# A nanobody against CPXM1

The surface covered by the nanobody was a patch of loops on human probable carboxypeptidase X1 (CPXM1), a mix of charged, polar and hydrophobic side chains.

Target sequence: TGCPPLGLESLRVSDSRLEASSSQSFGLGPHRGRLNIQSGLEDGDLYDGAWCAEEQDADPWFQVDAGHPTRFSGVITQGRNSVWRYDWVTSYKVQFSNDSRTWWGSRNHSSGMDAVFPANSDPETPVLNLLPEPQVARFIRLLPQTWLQGGAPCLRAEILAC

Starting nanobody: EVQLLESGGGEVQPGGSLRLSCAASGFTFSSYAISWYRQAPGKQREWVSTIYSGGKTNYAESVKGRFTISRDNAKNTLYLQMSSLRAEDTAVYYCARHGSTGSYAFDYWGQGTLVTVKP

Predicted structure:
Amino acid sequence: TGCPPLGLESLRVSDSRLEASSSQSFGLGPHRGRLNIQSGLEDGDLYDGAWCAEEQDADPWFQVDAGHPTRFSGVITQGRNSVWRYDWVTSYKVQFSNDSRTWWGSRNHSSGMDAVFPANSDPETPVLNLLPEPQVARFIRLLPQTWLQGGAPCLRAEILAC
Amino acid sequence: EVQLLESGGGEVQPGGSLRLSCAASGFTFSSYAISWYRQAPGKQREWVSTIYSGGKTNYAESVKGRFTISRDNAKNTLYLQMSSLRAEDTAVYYCARHGSTGSYAFDYWGQGTLVTVKP
């Protein structure tokens, strides 16, 4: 019933395949947006515990390049594991692309509008969302819609694909 | 509106104790790392102690073993228990909320509370 992980957590998907609209710092870059990644403990290290977009980013997104056409079936998200500040995305949309230029969204069947997935409410608990219909594409984006009030869009993720 | 209000300062003899408080409002207190800093007259502000979002603590070497930082998330209050006070501990003590990117990214400070250790 479940598709296996694409490999963000396991590092099968390399850092070079992860991209984002913005990052607050290198230590909060897309290479840190991997499920179950843990923050470093030392002040000034470059190993915070999530991807975090800049607070002023009006259209944040986190992107995974699967490297080839892939049947995406689900998304798992976590909030930010950090010594400095907990943050988390509370809802997101999902988009797909074959060329990273033209994007289409995961749709809510009953409304015909883009599906909005409920995400996280704490820094650690993973939340699974199955796509309403699996999509074949090379690229997948998570687009935070809402997040902790007074915070920033931060997430760790894993992608399920068959 | 984010606010940090320090209290508990005063005059004390060498070897004495004081407990400082920092009342926080306007943000999700339990989600943030918060620090104590101090500034003696004519000197730069120096780091004293941090309590991190997960509850771990860290201390400047000059206060380790004498000062204890703690937080009460239900009361939105940060504390600094100071003991074995010395003349060099005389300073204005500030609480500061860390920003997202570490110890150098502070986004809010209190007004401070004065601690004087008499000679």

All structures and outcomes were computed predictions, with no experiment behind them. Each candidate was made from, and compared with, the best design so far, called the reference. Replaced residues are the binder's and their contact partners are the target's, numbered sequentially rather than by an antibody scheme.

1. The first candidate changed serine 100 to tyrosine in CDR3, the third binding loop. The starting design had no reliable placement on the target, so the serine had no known partners. The candidate probably ranked lower. It too lacked a dependable pose, leaving no contacts to interpret.

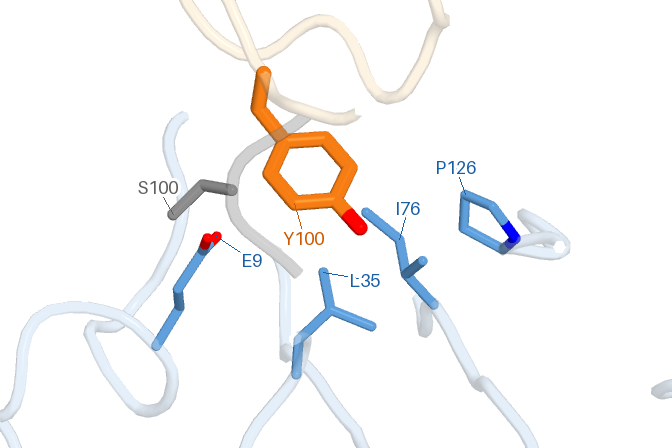
Serine 100 (gray, old binder overlaid on the new pose) to tyrosine (orange), with target Glu9, Leu35, Ile76 and Pro126 in blue. In every panel, a dashed line is a polar contact in that particular model; the text goes by what most predictions agree on, which may be fewer bonds.

2. Next came serine 100 to lysine, glycine 102 to serine and serine 103 to glycine, all CDR3 positions without established contacts. This candidate was inferior by the score. Its placement stayed uncertain, and so did the cause.

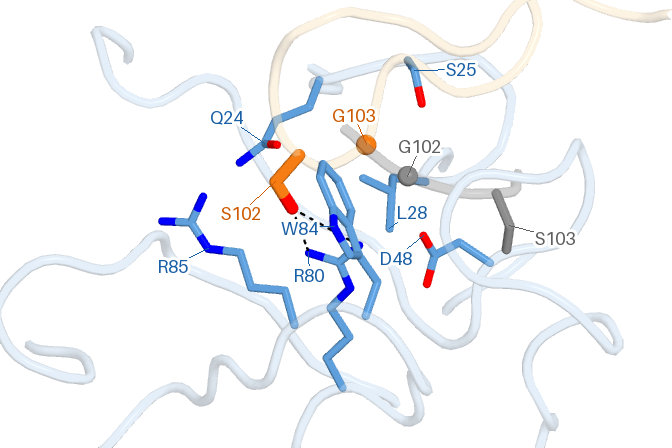
Glycine 102 to serine and serine 103 to glycine, old binder overlaid, with target Gln24, Asp48 and Trp84.

3. In CDR2, the replacement was threonine 50 to arginine, again with no known prior contacts. Predicted affinity increased greatly, and this became the reference. In the now defined pose, Arg50 formed a salt bridge with target Asp43 and lay against Trp84. Its long, positively charged side chain probably anchored the binder by reaching both the acid and the ring.

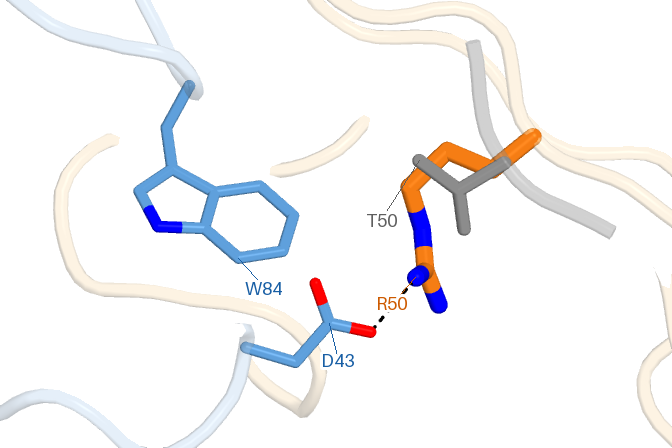
Threonine 50 to arginine, with target Asp43 and Trp84.

4. This candidate combined serine 31 to histidine in CDR1 with serine 100 to tyrosine and threonine 101 to proline. Ser31 had rested on Tyr86, their backbones hydrogen-bonded. Ser100 had hydrogen-bonded to Gln24 and Arg80, while Thr101 grazed Gln24, Ser25 and Leu28. The ranking was about the same, and the reference stayed. His31 added Trp88, Tyr100 leaned on Gln24, and Pro101 met Leu46, Asp48 and Trp84. These gains, with new hydrogen bonds from binder Lys56 and Asn58, may have offset the lost serine bonds.

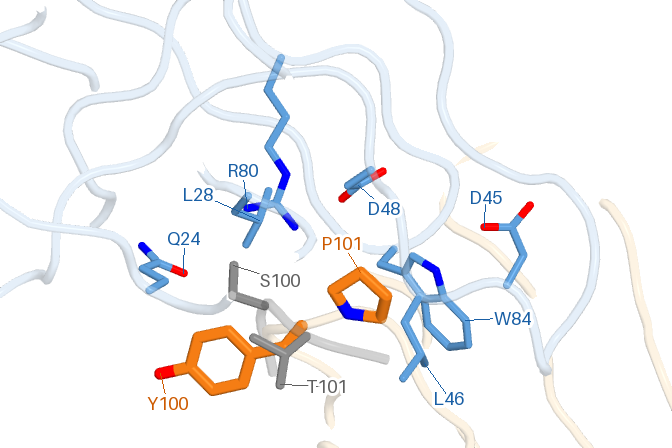
Serine 100 to tyrosine and threonine 101 to proline, with target Gln24, Leu46, Asp48 and Trp84.

5. Arginine 50 to threonine came with serine 100 to tyrosine and threonine 101 to serine. The old residues had supplied the Asp43 bridge, the Gln24 and Arg80 bonds, and light contact around Leu28. The set was predicted to weaken binding sharply. No clear pose remained, plausibly in part because the arginine was gone.

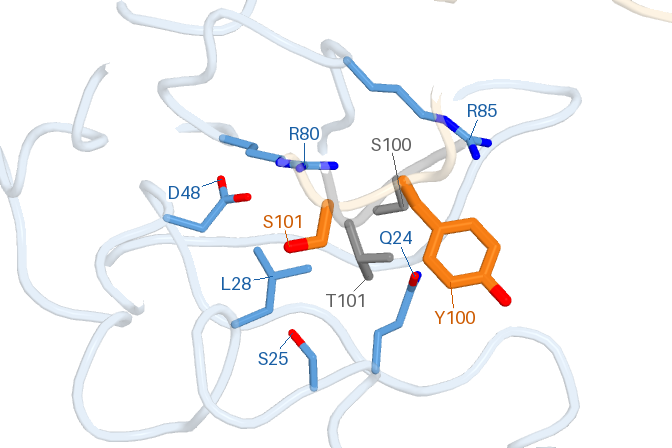
Serine 100 to tyrosine and threonine 101 to serine, with target Gln24, Leu28 and Arg80.

6. Serine 31 to histidine, serine 100 to tyrosine and threonine 101 to proline returned, joined by glycine 99 to aspartate in CDR3. Gly99 had only brushed Trp84, and the others began as in candidate 4. Predicted affinity was essentially unchanged, so the reference stood. Asp99 formed a salt bridge with Arg85 but sat near the negative Glu55, and binder Ser53 lost its bond to Ser82. Gains and costs may have cancelled.

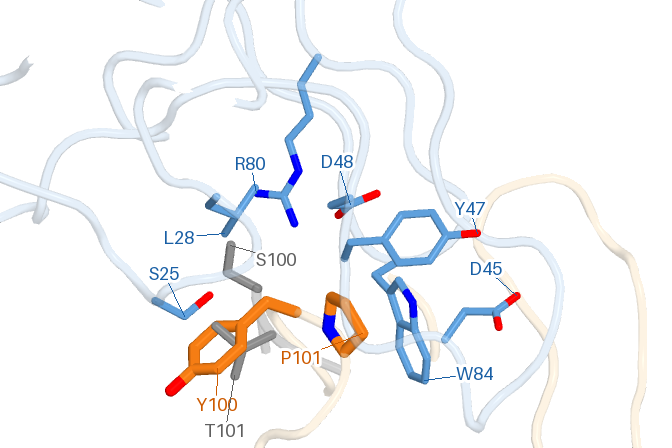
Serine 100 to tyrosine and threonine 101 to proline, with target Ser25, Leu28, Tyr47 and Trp84.

7. Serine 100 to tyrosine was then made alone, at the residue bonded to Gln24 and Arg80. The candidate ranked far lower and had no trustworthy pose. Because candidates 4 and 6 had tolerated this tyrosine, its bulky ring apparently needed accompanying replacements to fit.

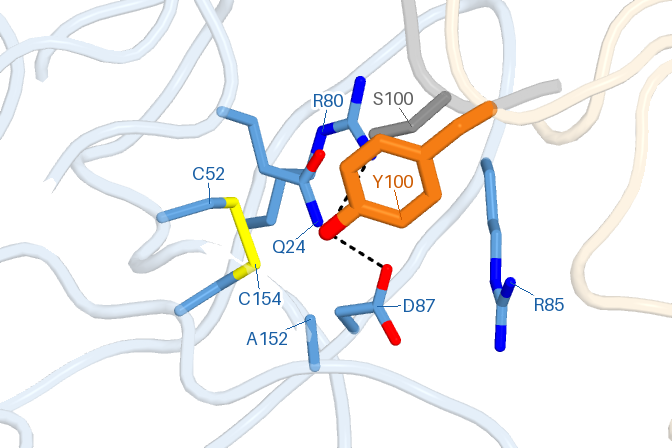
Serine 100 to tyrosine, with target Gln24, Arg80 and Arg85.

8. The next set was arginine 50 to threonine, threonine 101 to lysine and serine 103 to aspartate. Arg50 had paired with Asp43 and, like Ser103, touched Trp84, while Thr101 had made only glancing contacts. The result was far inferior by the score, with no settled placement. Arginine loss was again a likely cause, although the new charges could have contributed.

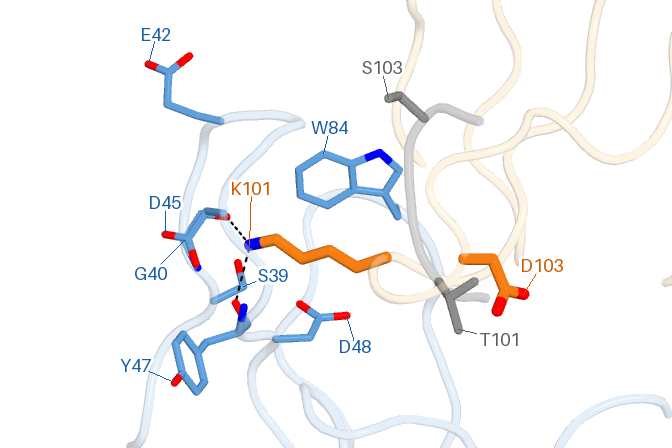
Threonine 101 to lysine and serine 103 to aspartate, with target Asp45, Asp48 and Trp84.

9. This candidate spanned all three loops: serine 31 to histidine, serine 53 to threonine, glycine 99 to aspartate, serine 100 to tyrosine and serine 103 to glycine. Ser53 had bonded to the backbone of Ser82 and Val83 and, like Ser31, touched Tyr86. Ser100 had held Gln24 and Arg80, with Gly99 and Ser103 beside Trp84. The candidate ranked higher and became the reference. His31 added Trp88 and Leu148, Thr53 fitted along Val83 to Tyr86, and Asp99 bridged to Arg85. Tyr100 lay against Trp84, which Gly103 no longer touched. Broader packing and the charge pair probably helped, but no single replacement could be credited.

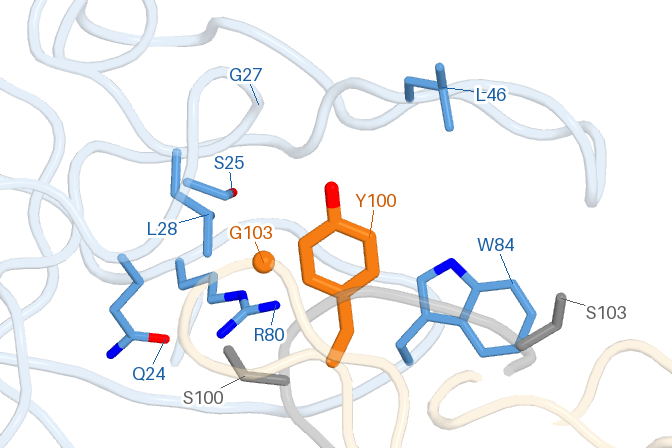
Serine 100 to tyrosine and serine 103 to glycine, with target Leu28, Arg80 and Trp84.

10. Arginine 50 to methionine was combined with threonine 101 to asparagine, glycine 102 to glutamine and glycine 103 to serine. Among the old residues, only Arg50 had made substantial contacts, with Asp43 and Trp84. Predicted affinity decreased steeply, and the pose became uncertain. Methionine is long but uncharged, so the missing salt bridge was one plausible explanation.

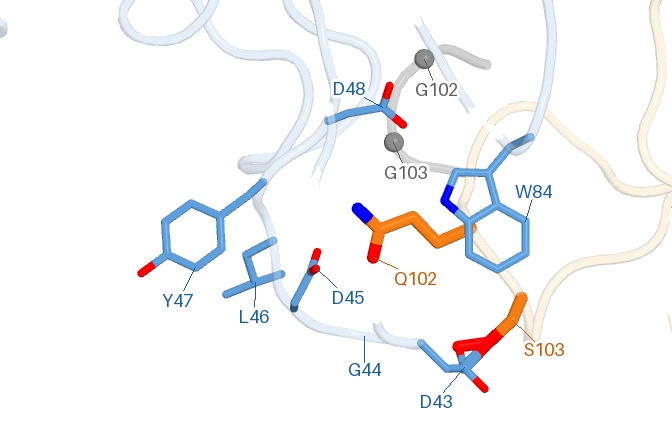
Glycine 102 to glutamine and glycine 103 to serine, old binder overlaid, with target Asp43, Leu46 and Trp84.

11. Then came serine 30 to tyrosine, arginine 50 to isoleucine and tyrosine 52 to tryptophan. Ser30 in CDR1 had skimmed Tyr86. Tyr52 in CDR2 had hydrogen-bonded to Asp43, the arginine's partner, and rested against Val83 and Trp84. These replacements were predicted to weaken binding greatly, and no reliable pose emerged. Removing both the charge and the hydroxyl directed at Asp43 was probably costly.

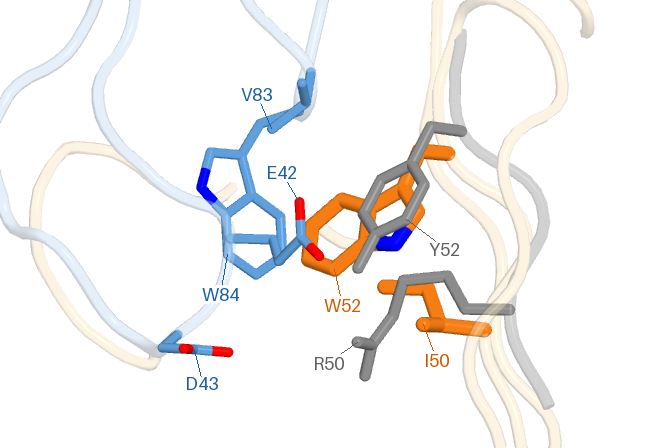
Arginine 50 to isoleucine and tyrosine 52 to tryptophan, with target Asp43, Val83 and Trp84.

12. Lysine 56 to arginine in CDR2 accompanied threonine 101 to proline, glycine 102 to arginine and alanine 105 to aspartate in CDR3. Thr101 had grazed Gln24 and Gly102 had grazed Ser25, while the others had no steady partners. The candidate was superior by the score and became the reference. Arg56 hydrogen-bonded to the Leu41 backbone and Pro101 rested on Leu28, though binder Tyr100 lost its backbone bond to Arg80. Arg102 and Asp105 found no lasting contacts. The new interactions, or a loop stiffened by proline, may have explained the gain.

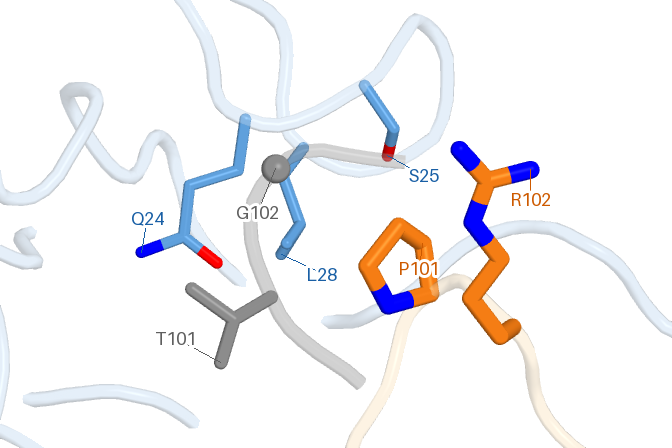
Threonine 101 to proline and glycine 102 to arginine, old binder overlaid, with target Gln24, Ser25 and Leu28.

13. Tyrosine 52 to isoleucine came with aspartate 99 to tryptophan and tyrosine 100 to aspartate. Tyr52 had bonded to Asp43, Asp99 had paired with Arg85, and Tyr100 by now nestled among Leu28, Leu46, Tyr47, Asp48 and Trp84. The candidate ranked far lower and could not be placed reliably. Likely causes included lost aromatic packing, the broken salt bridge and a negative charge near target Asp48.

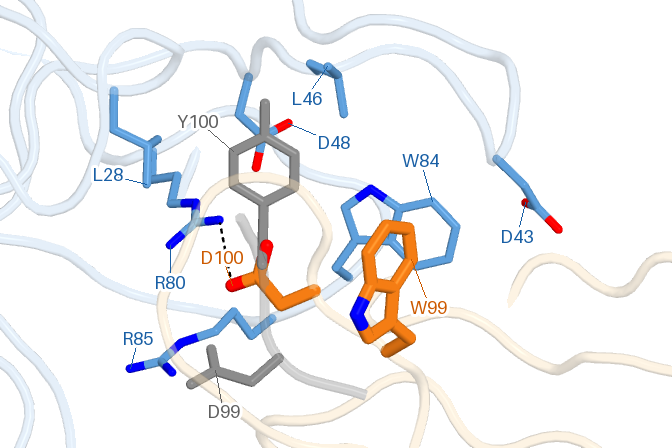
Aspartate 99 to tryptophan and tyrosine 100 to aspartate, with target Asp48, Trp84 and Arg85.

14. Asparagine 58 to lysine changed a CDR2 residue that had lightly touched Asp43. Predicted affinity held about level, and the reference was kept. Lys58 formed a salt bridge with Asp43, which perhaps added little because binder Arg50 and Tyr52 already engaged that acid.

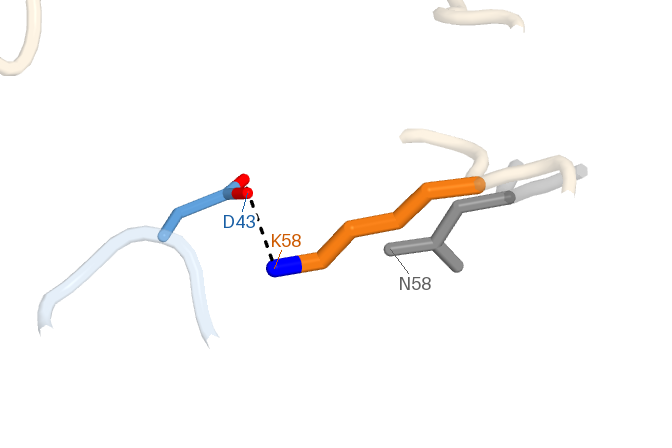
Asparagine 58 to lysine, with target Asp43.

The best design was candidate 12, which carried forward the replacements of candidates 3 and 9. It ranked far higher than the start, and its interface was predicted with moderate confidence.

Final nanobody: EVQLLESGGGEVQPGGSLRLSCAASGFTFSHYAISWYRQAPGKQREWVSRIYTGGRTNYAESVKGRFTISRDNAKNTLYLQMSSLRAEDTAVYYCARHDYPRGYDFDYWGQGTLVTVKP

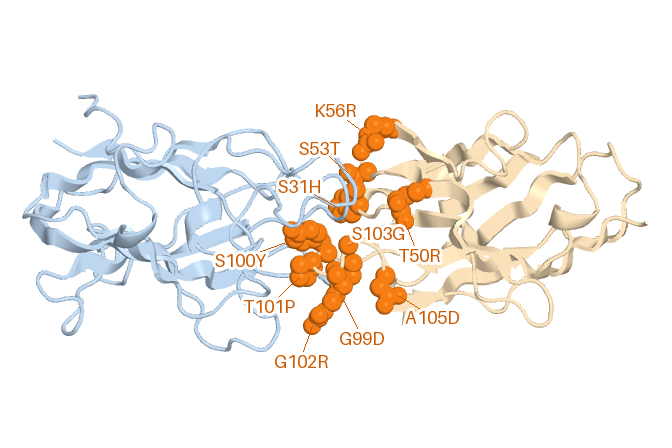
The final complex, with the target pale blue, the binder pale orange and side chains that differ from the start as orange spheres.

What did this target want from a binder? Most clearly, the predictions favored arginine at position 50, which joined binder Tyr52 in engaging target Asp43 and Trp84. With support only from combined replacements, they also favored histidine at 31 against Tyr86 and Trp88, threonine at 53 along Ser82 and Val83, aspartate at 99 facing Arg85, and tyrosine at 100 among Leu28, Leu46 and Trp84. Arginine at 56 and proline at 101 extended the interface to Leu41 and Leu28.

The predictions disfavored every set that removed binder Arg50 or Tyr52, as well as tyrosine at 100 introduced alone, and they gave no clear reward for another positive charge at target Asp43.